# Fitting a small helical binder to GreA

The binder in this study covered a mixed surface on transcription elongation factor GreA, where strands bearing acidic and aromatic side chains lie beside loops with exposed leucines and aspartates. Every structure and binding effect described here was predicted by computer, and none was measured in a laboratory.

Target sequence: MAQEILLTKEGYERNKAELERLEHRLYKEIPERLKEAKAHGGDLRENKEYIYLKEEQEFIEREVRRLRELLENARIISEDEIRADQVGIGTRVTLEDTETRTFETYTLVSPAEVDLLRNRIGIDSPVGEALMGHSRGETIVVQTPAGKLKYRILGIERG

Starting binder: GLEGLTLEQKLEVIDAVIGALANPERNPRQRARFRRAALTDPARWKKWEPKLAYLWRQIQEARRRQ

A model of the two together, with the target as the first chain:
């Protein structure tokens, strides 16, 4: 039995748009650029542009397969399932590190949607697990491999 | 900053950030993504390094207070 992957509607649409973008790059843009790189002639094994394009092609092929599988196995959680009074999938949480007084905002997502460059952290990460189910005003302690983190939840919004 | 880091140091930054904010054993994609940039794609590393540096500093500050 295949495991369901929980996504918000927004998450589903975001991943679908990315799949379409990558399919365009994979099936249209890269083949044309490979033709151009081959036109330089010579041994393709020494052609840096051709080698780089083949590596990009392989990477995008893996991403396309991953996104197709993700979308095929997705269950879209309803907006009614996303609460703004406690941390859960689909919430954006503002945190204060109580020792340094620095702030960070994270969106809690399914493991399949993690993107640290965009502050999307998984519910299965150390920080994500510690946040789940807690409310604004609570202080949480997170055990990570690098050490102990202590955050105060300043705000929770639908993400 | 993180300017001039050795490859080993870049991998340490990646592992510290990933260890706190992701689950690399169940979902290795983010770890693989950043490691590939550090190993083979300096342009992507340059683009991504400021965000990784920011996240790493927050984790490092917490560690020092332990």
């Amino acid at each position: 039995m295949a495991q369901e992957i929980l996504l918000t509607k927004e998450g589903y649409e975001r991943n679908k748009a990315e799949l379409e973008r990558l399919e365009h790059r994979l099936y249209k843009e890269i083949p044309e650029r490979l033709k151009e790189a081959k036109a330089h002639g010579g041994d393709l094994r020494e052609n840096k542009e051709y080698i780089y394009l083949k590596e990009e092609q392989e990477f995008i092929e893996r991403e396309v397969r991953r996104l197709r599988e993700l979308l095929e196995n997705a269950r879209i959680i309803s907006e009614d399932e996303i609460r703004a009074d406690q941390v859960g999938i689909g919430t954006r949480v503002t945190l204060e590190d109580t020792e340094t007084r620095t702030f960070e905002t994270y969106t809690l997502v399914s493991p399949a949607e993690v993107d640290l460059l965009r502050n999307r952290i998984g519910i299965d990460s150390p920080v994500g697990e510690a946040l789940m189910g807690h409310s604004r005003g609570e202080t949480i302690v997170v055990q990570t491999p690098a050490g102990k983190l202590k955050y105060r939840i300043l705000g929770i919004e639908r993400g | 900053g993180l300017e001039g880091l050795t490859l080993e140091q870049k991998l340490e930054v990646i592992d510290a950030v990933i260890g706190a904010l992701a689950n690399p054993e169940r979902n290795p994609r983010q770890r693989a993504r950043f490691r590939r940039a550090a190993l083979t794609d300096p342009a992507r590393w340059k683009k991504w390094e400021p965000k990784l540096a920011y996240l790493w500093r927050q984790i490092q500050e917490a560690r020092r207070r332990q």

Each mutant was made from the best design so far and compared with it. All mutations were in the 66-residue, three-helix binder. Residue numbers above 66 belong to GreA, and lower ones belong to the binder unless labelled otherwise.

## Mutant 1: positions 20 and 61

This mutant had arginine in place of Ala20 and tryptophan in place of Glu61. Ala20, in the first helix, had touched GreA's Thr144 and shared a backbone hydrogen bond with Val127. Glu61, in the third, had no lasting contact.

Computed binding went down sharply. Arg20 formed a salt bridge with Glu104 and Trp61 touched Thr100, while the binder's Tyr54 lost its hydrogen bond to Glu104. Losing the backbone bond may have mattered, but neither mutation was tested alone.

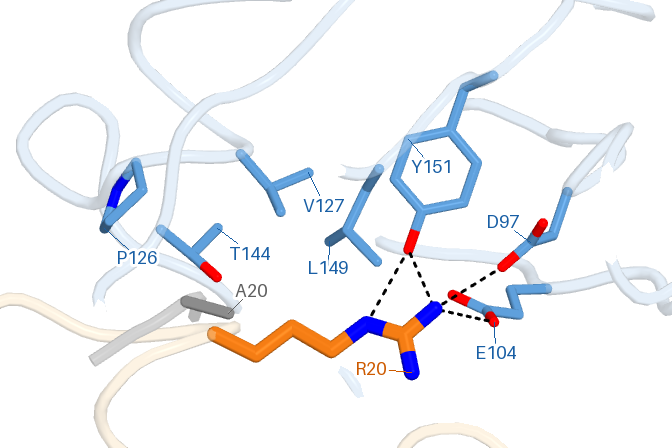
Arginine (orange) in place of Ala20 (gray), with GreA's Glu104, Val127 and Thr144 in blue. Dashes in these pictures mark polar contacts in a single prediction; the text counts only contacts that most of the models share.

## Mutant 2: position 36

The second helix received glutamate in place of Arg36, which had no steady partner. Computed binding went down. Glu36 rested against GreA's Phe59, which does not explain the drop, though reversing the charge may have been unfavorable near an acidic surface.

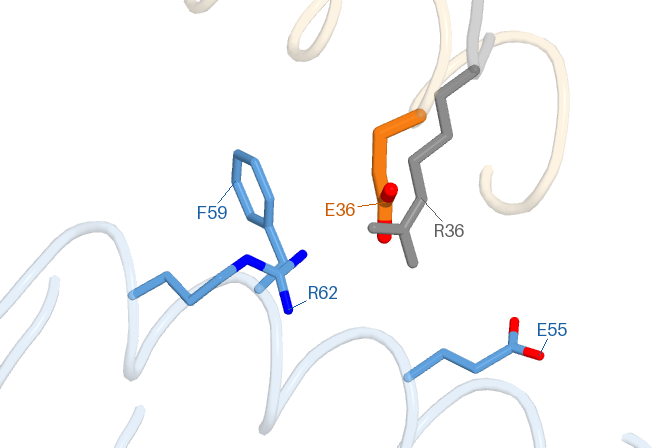
Glutamate in place of Arg36, with GreA's Glu55, Phe59 and Arg62.

## Mutant 3: position 51

Asparagine went in place of Lys51, a third-helix residue that had touched Leu117 and hydrogen-bonded to Asn119. The result was a large fall in computed binding. Asn51 only grazed Leu117, and Tyr54 lost its bond to Glu104, suggesting that lysine's reach or charge mattered.

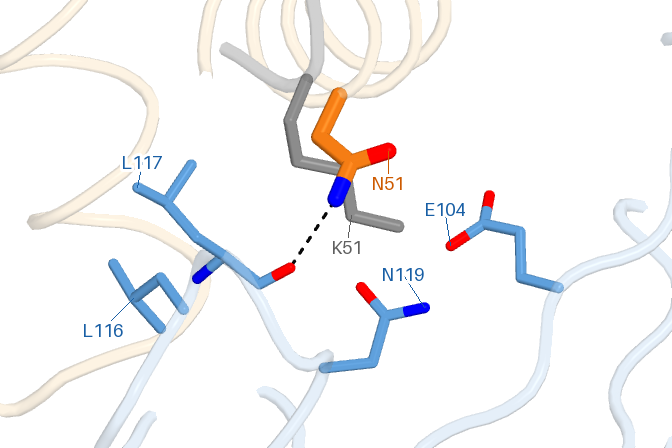
Asparagine in place of Lys51, with GreA's Glu104, Leu117 and Asn119.

## Mutant 4: positions 54 and 59

The third helix took methionine in place of Tyr54 and valine in place of Ile59. Tyr54 had hydrogen-bonded to Glu104 and the backbone of Phe103, while Ile59 had brushed Ala146 and Leu149.

Computed binding held about level. The binder shifted, setting Met54 against Glu99 and Thr100, and Val59 against Ala146. A gain in packing may have offset the lost hydrogen bonds.

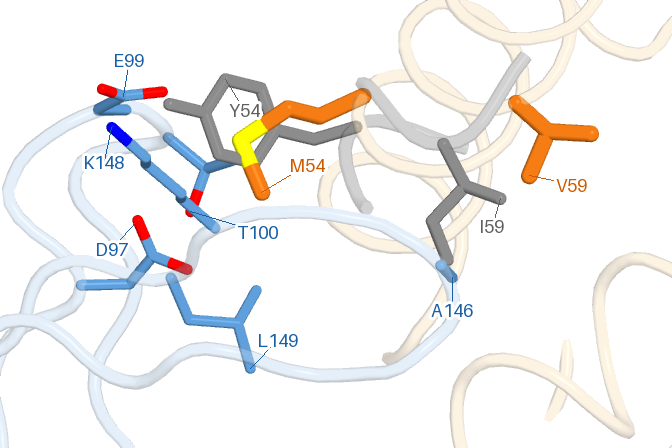
Methionine in place of Tyr54 and valine in place of Ile59, with GreA's Glu99, Thr100 and Ala146, the old binder overlaid on the new pose.

## Mutant 5: positions 51 and 66

Here histidine stood in place of Lys51, the partner of Leu117 and Asn119, and phenylalanine in place of Gln66, at the binder's free end.

Computed binding dropped steeply. The binder sat in a different orientation, with His51 against Tyr106, Leu116, Ile121 and Val127, the patch its Leu21 had occupied. Phe66 found no stable contact, making histidine the likelier, though unproven, cause.

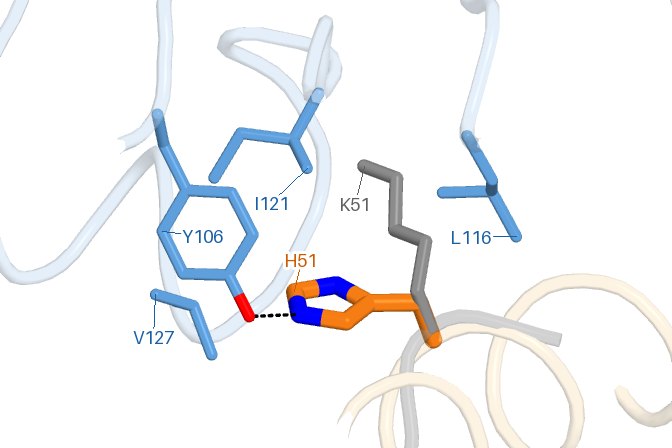
Histidine in place of Lys51, with GreA's Tyr106, Leu116, Ile121 and Val127, the old binder overlaid on the new pose.

## Mutant 6: position 59

The sole mutation was valine in place of Ile59, which had lightly touched Ala146 and Leu149. Computed binding went up, and this became the best design so far.

Val59 settled against Ala146 as the binder shifted, with Ala22 replacing Leu21 against GreA's Leu116. The shorter side chain may have let the helix seat better. By comparison, Met54 appeared to have cancelled this benefit in mutant 4.

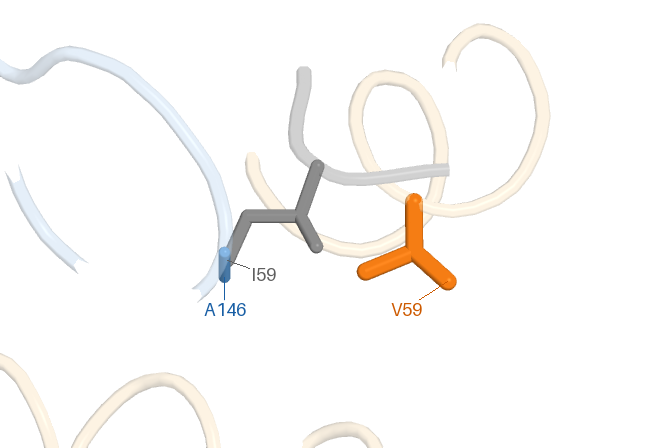
Valine in place of Ile59, with GreA's Ala146, the old binder overlaid on the new pose.

## Mutant 7: position 18

The first helix carried phenylalanine in place of Ile18, which had scarcely reached Leu116. Computed binding was little changed, and isoleucine stayed. The ring leaned on Leu116, but the binder moved and Asn27 and Gln30 lost interactions with Val114, probably an even trade.

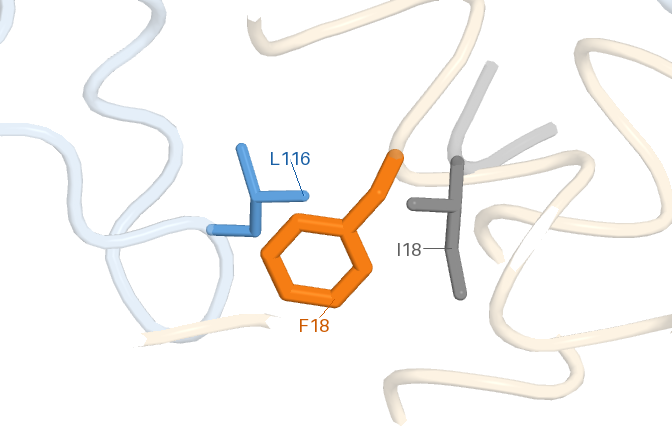
Phenylalanine in place of Ile18, with GreA's Leu116.

## Mutant 8: position 51

Tyrosine was tried in place of Lys51. In the pose adopted with Val59, this lysine had formed salt bridges with Asp97 and Glu104 and a hydrogen bond with Tyr151.

Computed binding went far down. Tyr51 kept a bond to Tyr151 and touched Leu149, but a neutral ring presumably could not replace a positive charge between two acids.

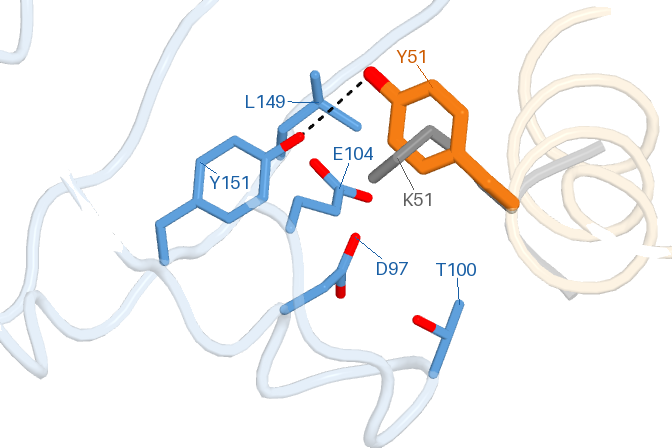
Tyrosine in place of Lys51, with GreA's Asp97, Glu104 and Tyr151.

## Mutant 9: position 30

This mutant put glutamate in place of Gln30, a second-helix residue that had hydrogen-bonded to the backbones of Val114 and Leu116. Computed binding hardly moved, and glutamine was retained.

Glu30 lost the Val114 bond and sat near the like-charged Asp115. It preserved the packing along this loop and the Leu116 bond, which apparently sufficed.

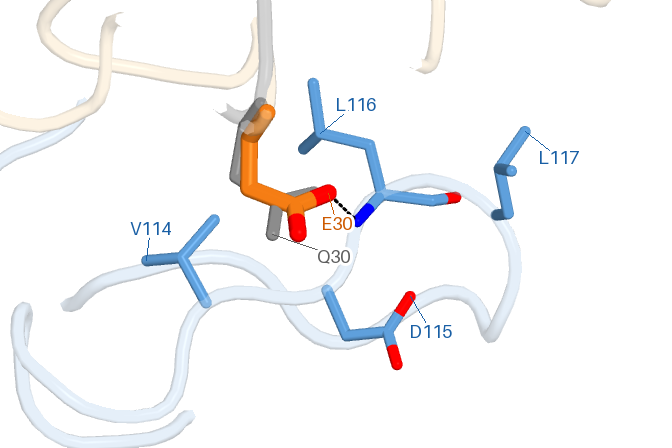
Glutamate in place of Gln30, with GreA's Val114, Asp115 and Leu116.

## Mutant 10: positions 26 and 58

Lysine in place of Arg26 came with arginine in place of Gln58. Arg26, in a loop, had skimmed Asp124. Gln58, in the third helix, had touched Gly147 and hydrogen-bonded to Lys148's backbone.

Computed binding fell a long way, even though Arg58 kept that bond and added salt bridges to Asp97 and Glu99. Lys26 made only faint contacts, and Tyr54 came off Leu149. These changes do not readily explain so large a loss.

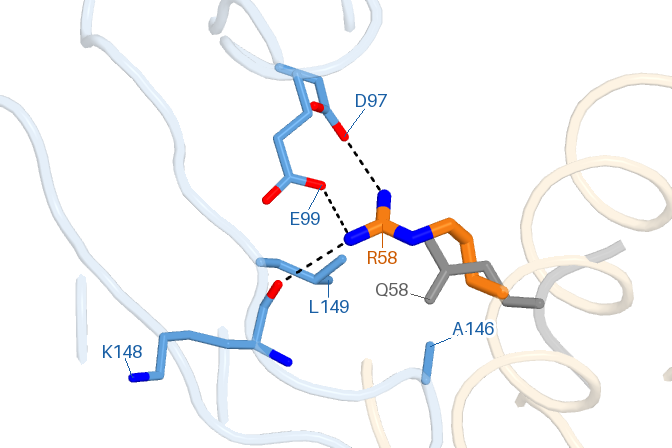
Arginine in place of Gln58, with GreA's Asp97, Glu99 and Lys148, the old binder overlaid on the new pose.

## Mutant 11: positions 26 and 29

The mutations were glutamate in place of Arg26, loosely beside Asp124, and histidine in place of Arg29. From the second helix, Arg29 had formed a salt bridge with GreA's Glu63, close to GreA's Arg66.

Computed binding declined. Glu26 touched Pro111, and His29 had no steady partner. The missing salt bridge was a plausible cause, although the charge reversal at position 26 could have contributed.

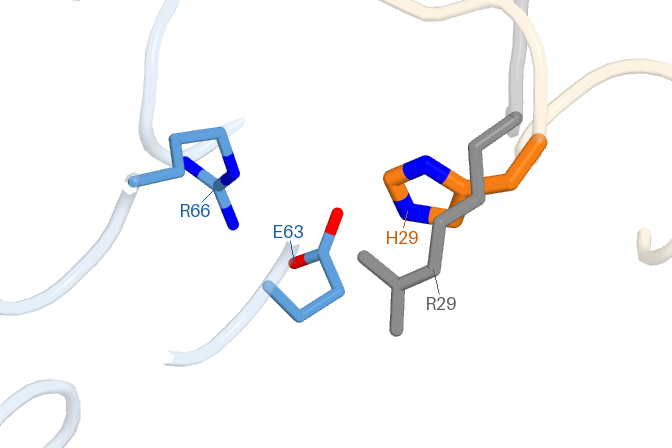
Histidine in place of Arg29, with GreA's Glu63 and Arg66.

## Mutant 12: positions 44 and 58

The third helix received valine in place of Arg44, which had rested on Leu117, and glutamate in place of Gln58, the partner of Gly147 and Lys148. Computed binding rose, and both mutations joined Val59 in the best design so far.

Val44 stayed on Leu117, now joined by the binder's Phe34, and Leu21 regained Leu116. Glu58 touched Gly147 without bonding to Lys148. A nonpolar valine may have suited the leucine pair better, but this mutant alone could not separate the two mutations.

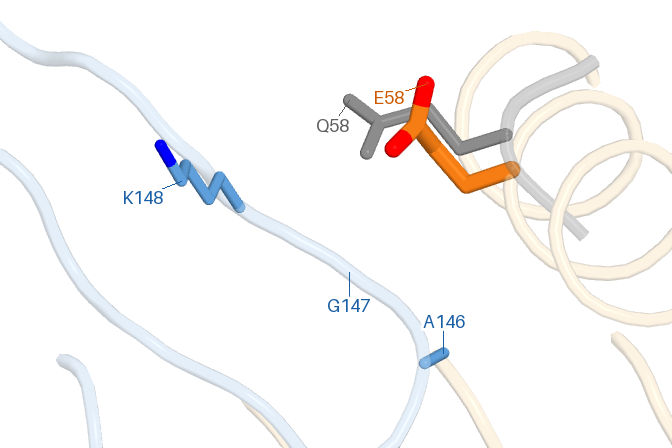
Glutamate in place of Gln58, with GreA's Ala146, Gly147 and Lys148.

## Mutant 13: positions 27 and 51

This mutant combined tyrosine in place of Asn27 with tryptophan in place of Lys51. The loop residue Asn27 had touched Val114 and hydrogen-bonded to Pro111's backbone, while Lys51 had bridged Asp97 and Glu104.

Computed binding plunged. The binder could not be placed reliably, so there were no new contacts to interpret.

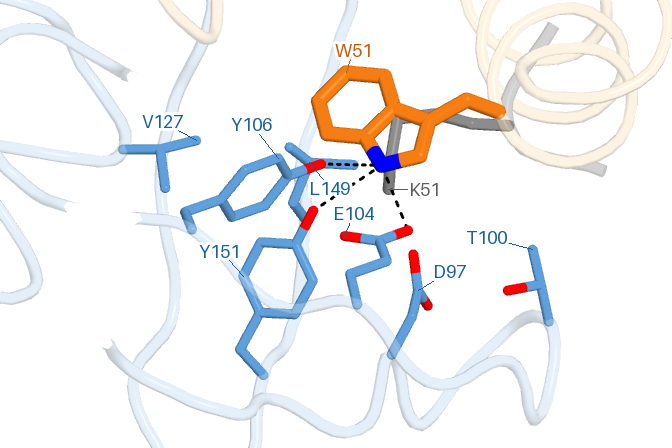
Tryptophan in place of Lys51, with GreA's Asp97, Glu104 and Tyr151.

## Mutant 14: position 48

Isoleucine went in place of Trp48, which had reached from the third helix to Tyr106. Computed binding stayed about the same, and tryptophan was kept. Ile48 made no lasting contact and Leu21 lost some of its own, but new hydrogen bonds from Asn23 to Asp124 may have compensated.

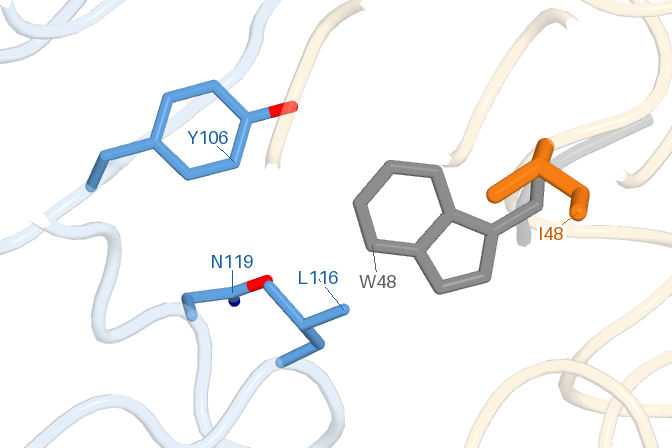
Isoleucine in place of Trp48, with GreA's Tyr106, Leu116 and Asn119.

## Mutant 15: position 51

Tryptophan in place of Lys51, the partner of Asp97, Glu104 and Tyr151, was now tested alone. Computed binding went down heavily, with no trustworthy pose. This mutation was therefore enough to produce a loss like that of mutant 13, probably by removing the charge and adding bulk.

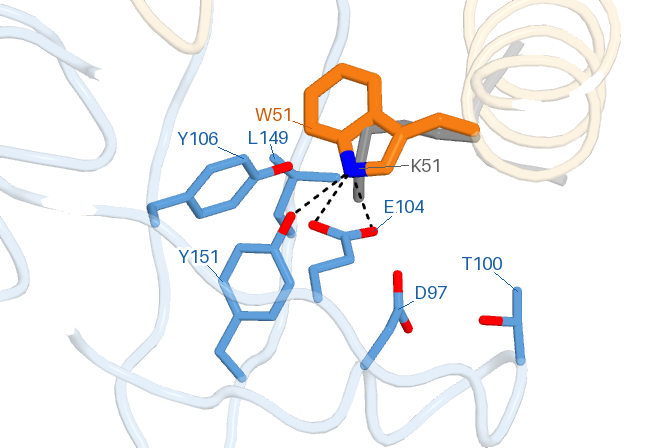
Tryptophan in place of Lys51, with GreA's Asp97, Glu104 and Tyr106.

## Mutant 16: positions 30 and 51

Valine in place of Gln30 accompanied phenylalanine in place of Lys51. The glutamine had bonded to Val114 and Leu116, and the lysine to Asp97, Glu104 and Tyr151.

A large drop in computed binding followed, and the binder's placement was uncertain. Losing lysine could account for this, leaving valine's effect unknown.

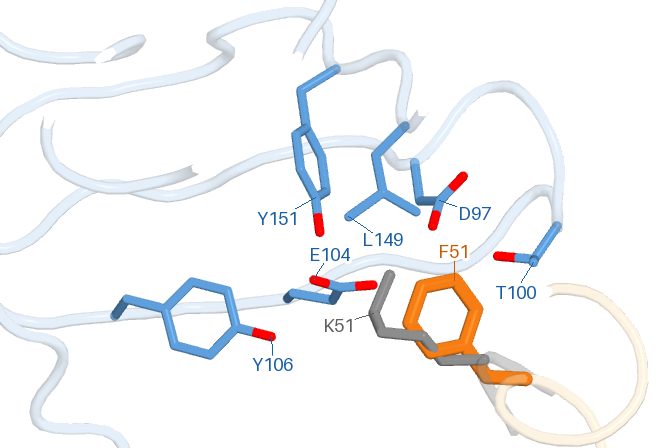
Phenylalanine in place of Lys51, overlaid on the earlier pose, with GreA's Asp97, Glu104 and Tyr151.

## Mutant 17: position 58

Glutamine returned in place of Glu58, which had lain against Gly147. Computed binding was essentially unchanged, and glutamate remained. Gln58 touched the same glycine, so the negative charge seemed unimportant, pointing to Val44 as the source of the gain in mutant 12.

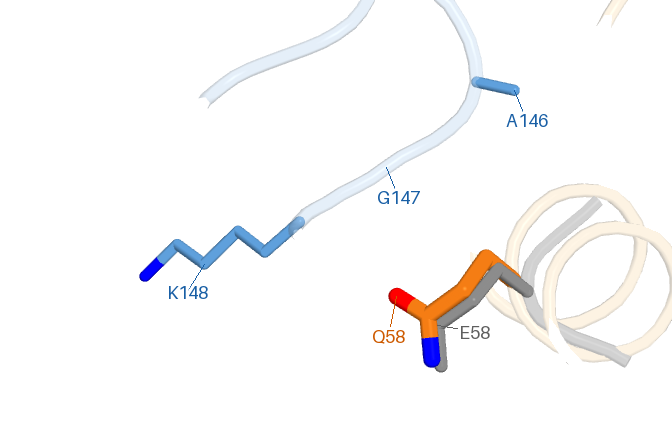
Glutamine in place of Glu58, with GreA's Ala146, Gly147 and Lys148.

## What GreA wants from a binder

The best design overall was mutant 12, carrying Val44, Glu58 and Val59. Its computed binding was far above that of the start, and its interface was predicted with confidence.

Final binder: GLEGLTLEQKLEVIDAVIGALANPERNPRQRARFRRAALTDPAVWKKWEPKLAYLWREVQEARRRQ

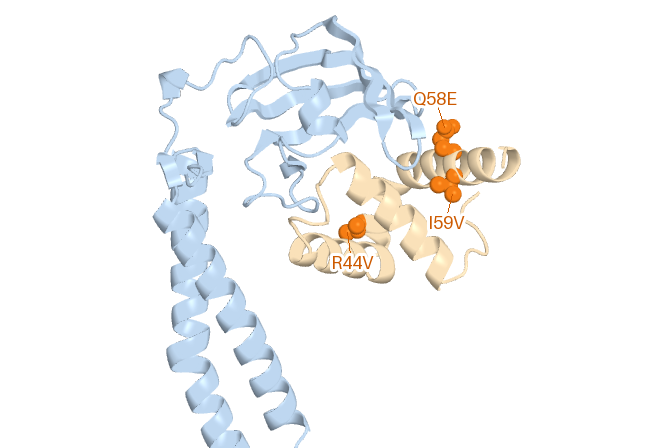
The final complex, with GreA pale blue, the binder pale orange and side chains that differ from the start as orange spheres.

The predictions most clearly favored lysine at position 51, whose long, positively charged side chain ended up among GreA's Asp97, Glu104 and Tyr151. They also favored compact nonpolar side chains: valine at 59 against Ala146 and, by inference, at 44 against Leu117.

Elsewhere in the modelled interface, Ala20 bonded backbone to backbone with Val127, the hydrophobic Leu21 and Phe34 covered the patch around Leu116, and Arg29 and Arg33 paired with GreA's Glu63 and Asp115. Tyrosine was preferred to methionine at 54, while positions 30 and 58 accepted either glutamine or glutamate.

The predictions argued against asparagine or an aromatic ring at 51 and against glutamate at 36. Paired mutations that removed Arg26 and Arg29, or introduced arginine at 20 or 58, were also disfavored. Even on this acid-rich surface, extra salt bridges did not guarantee stronger computed binding.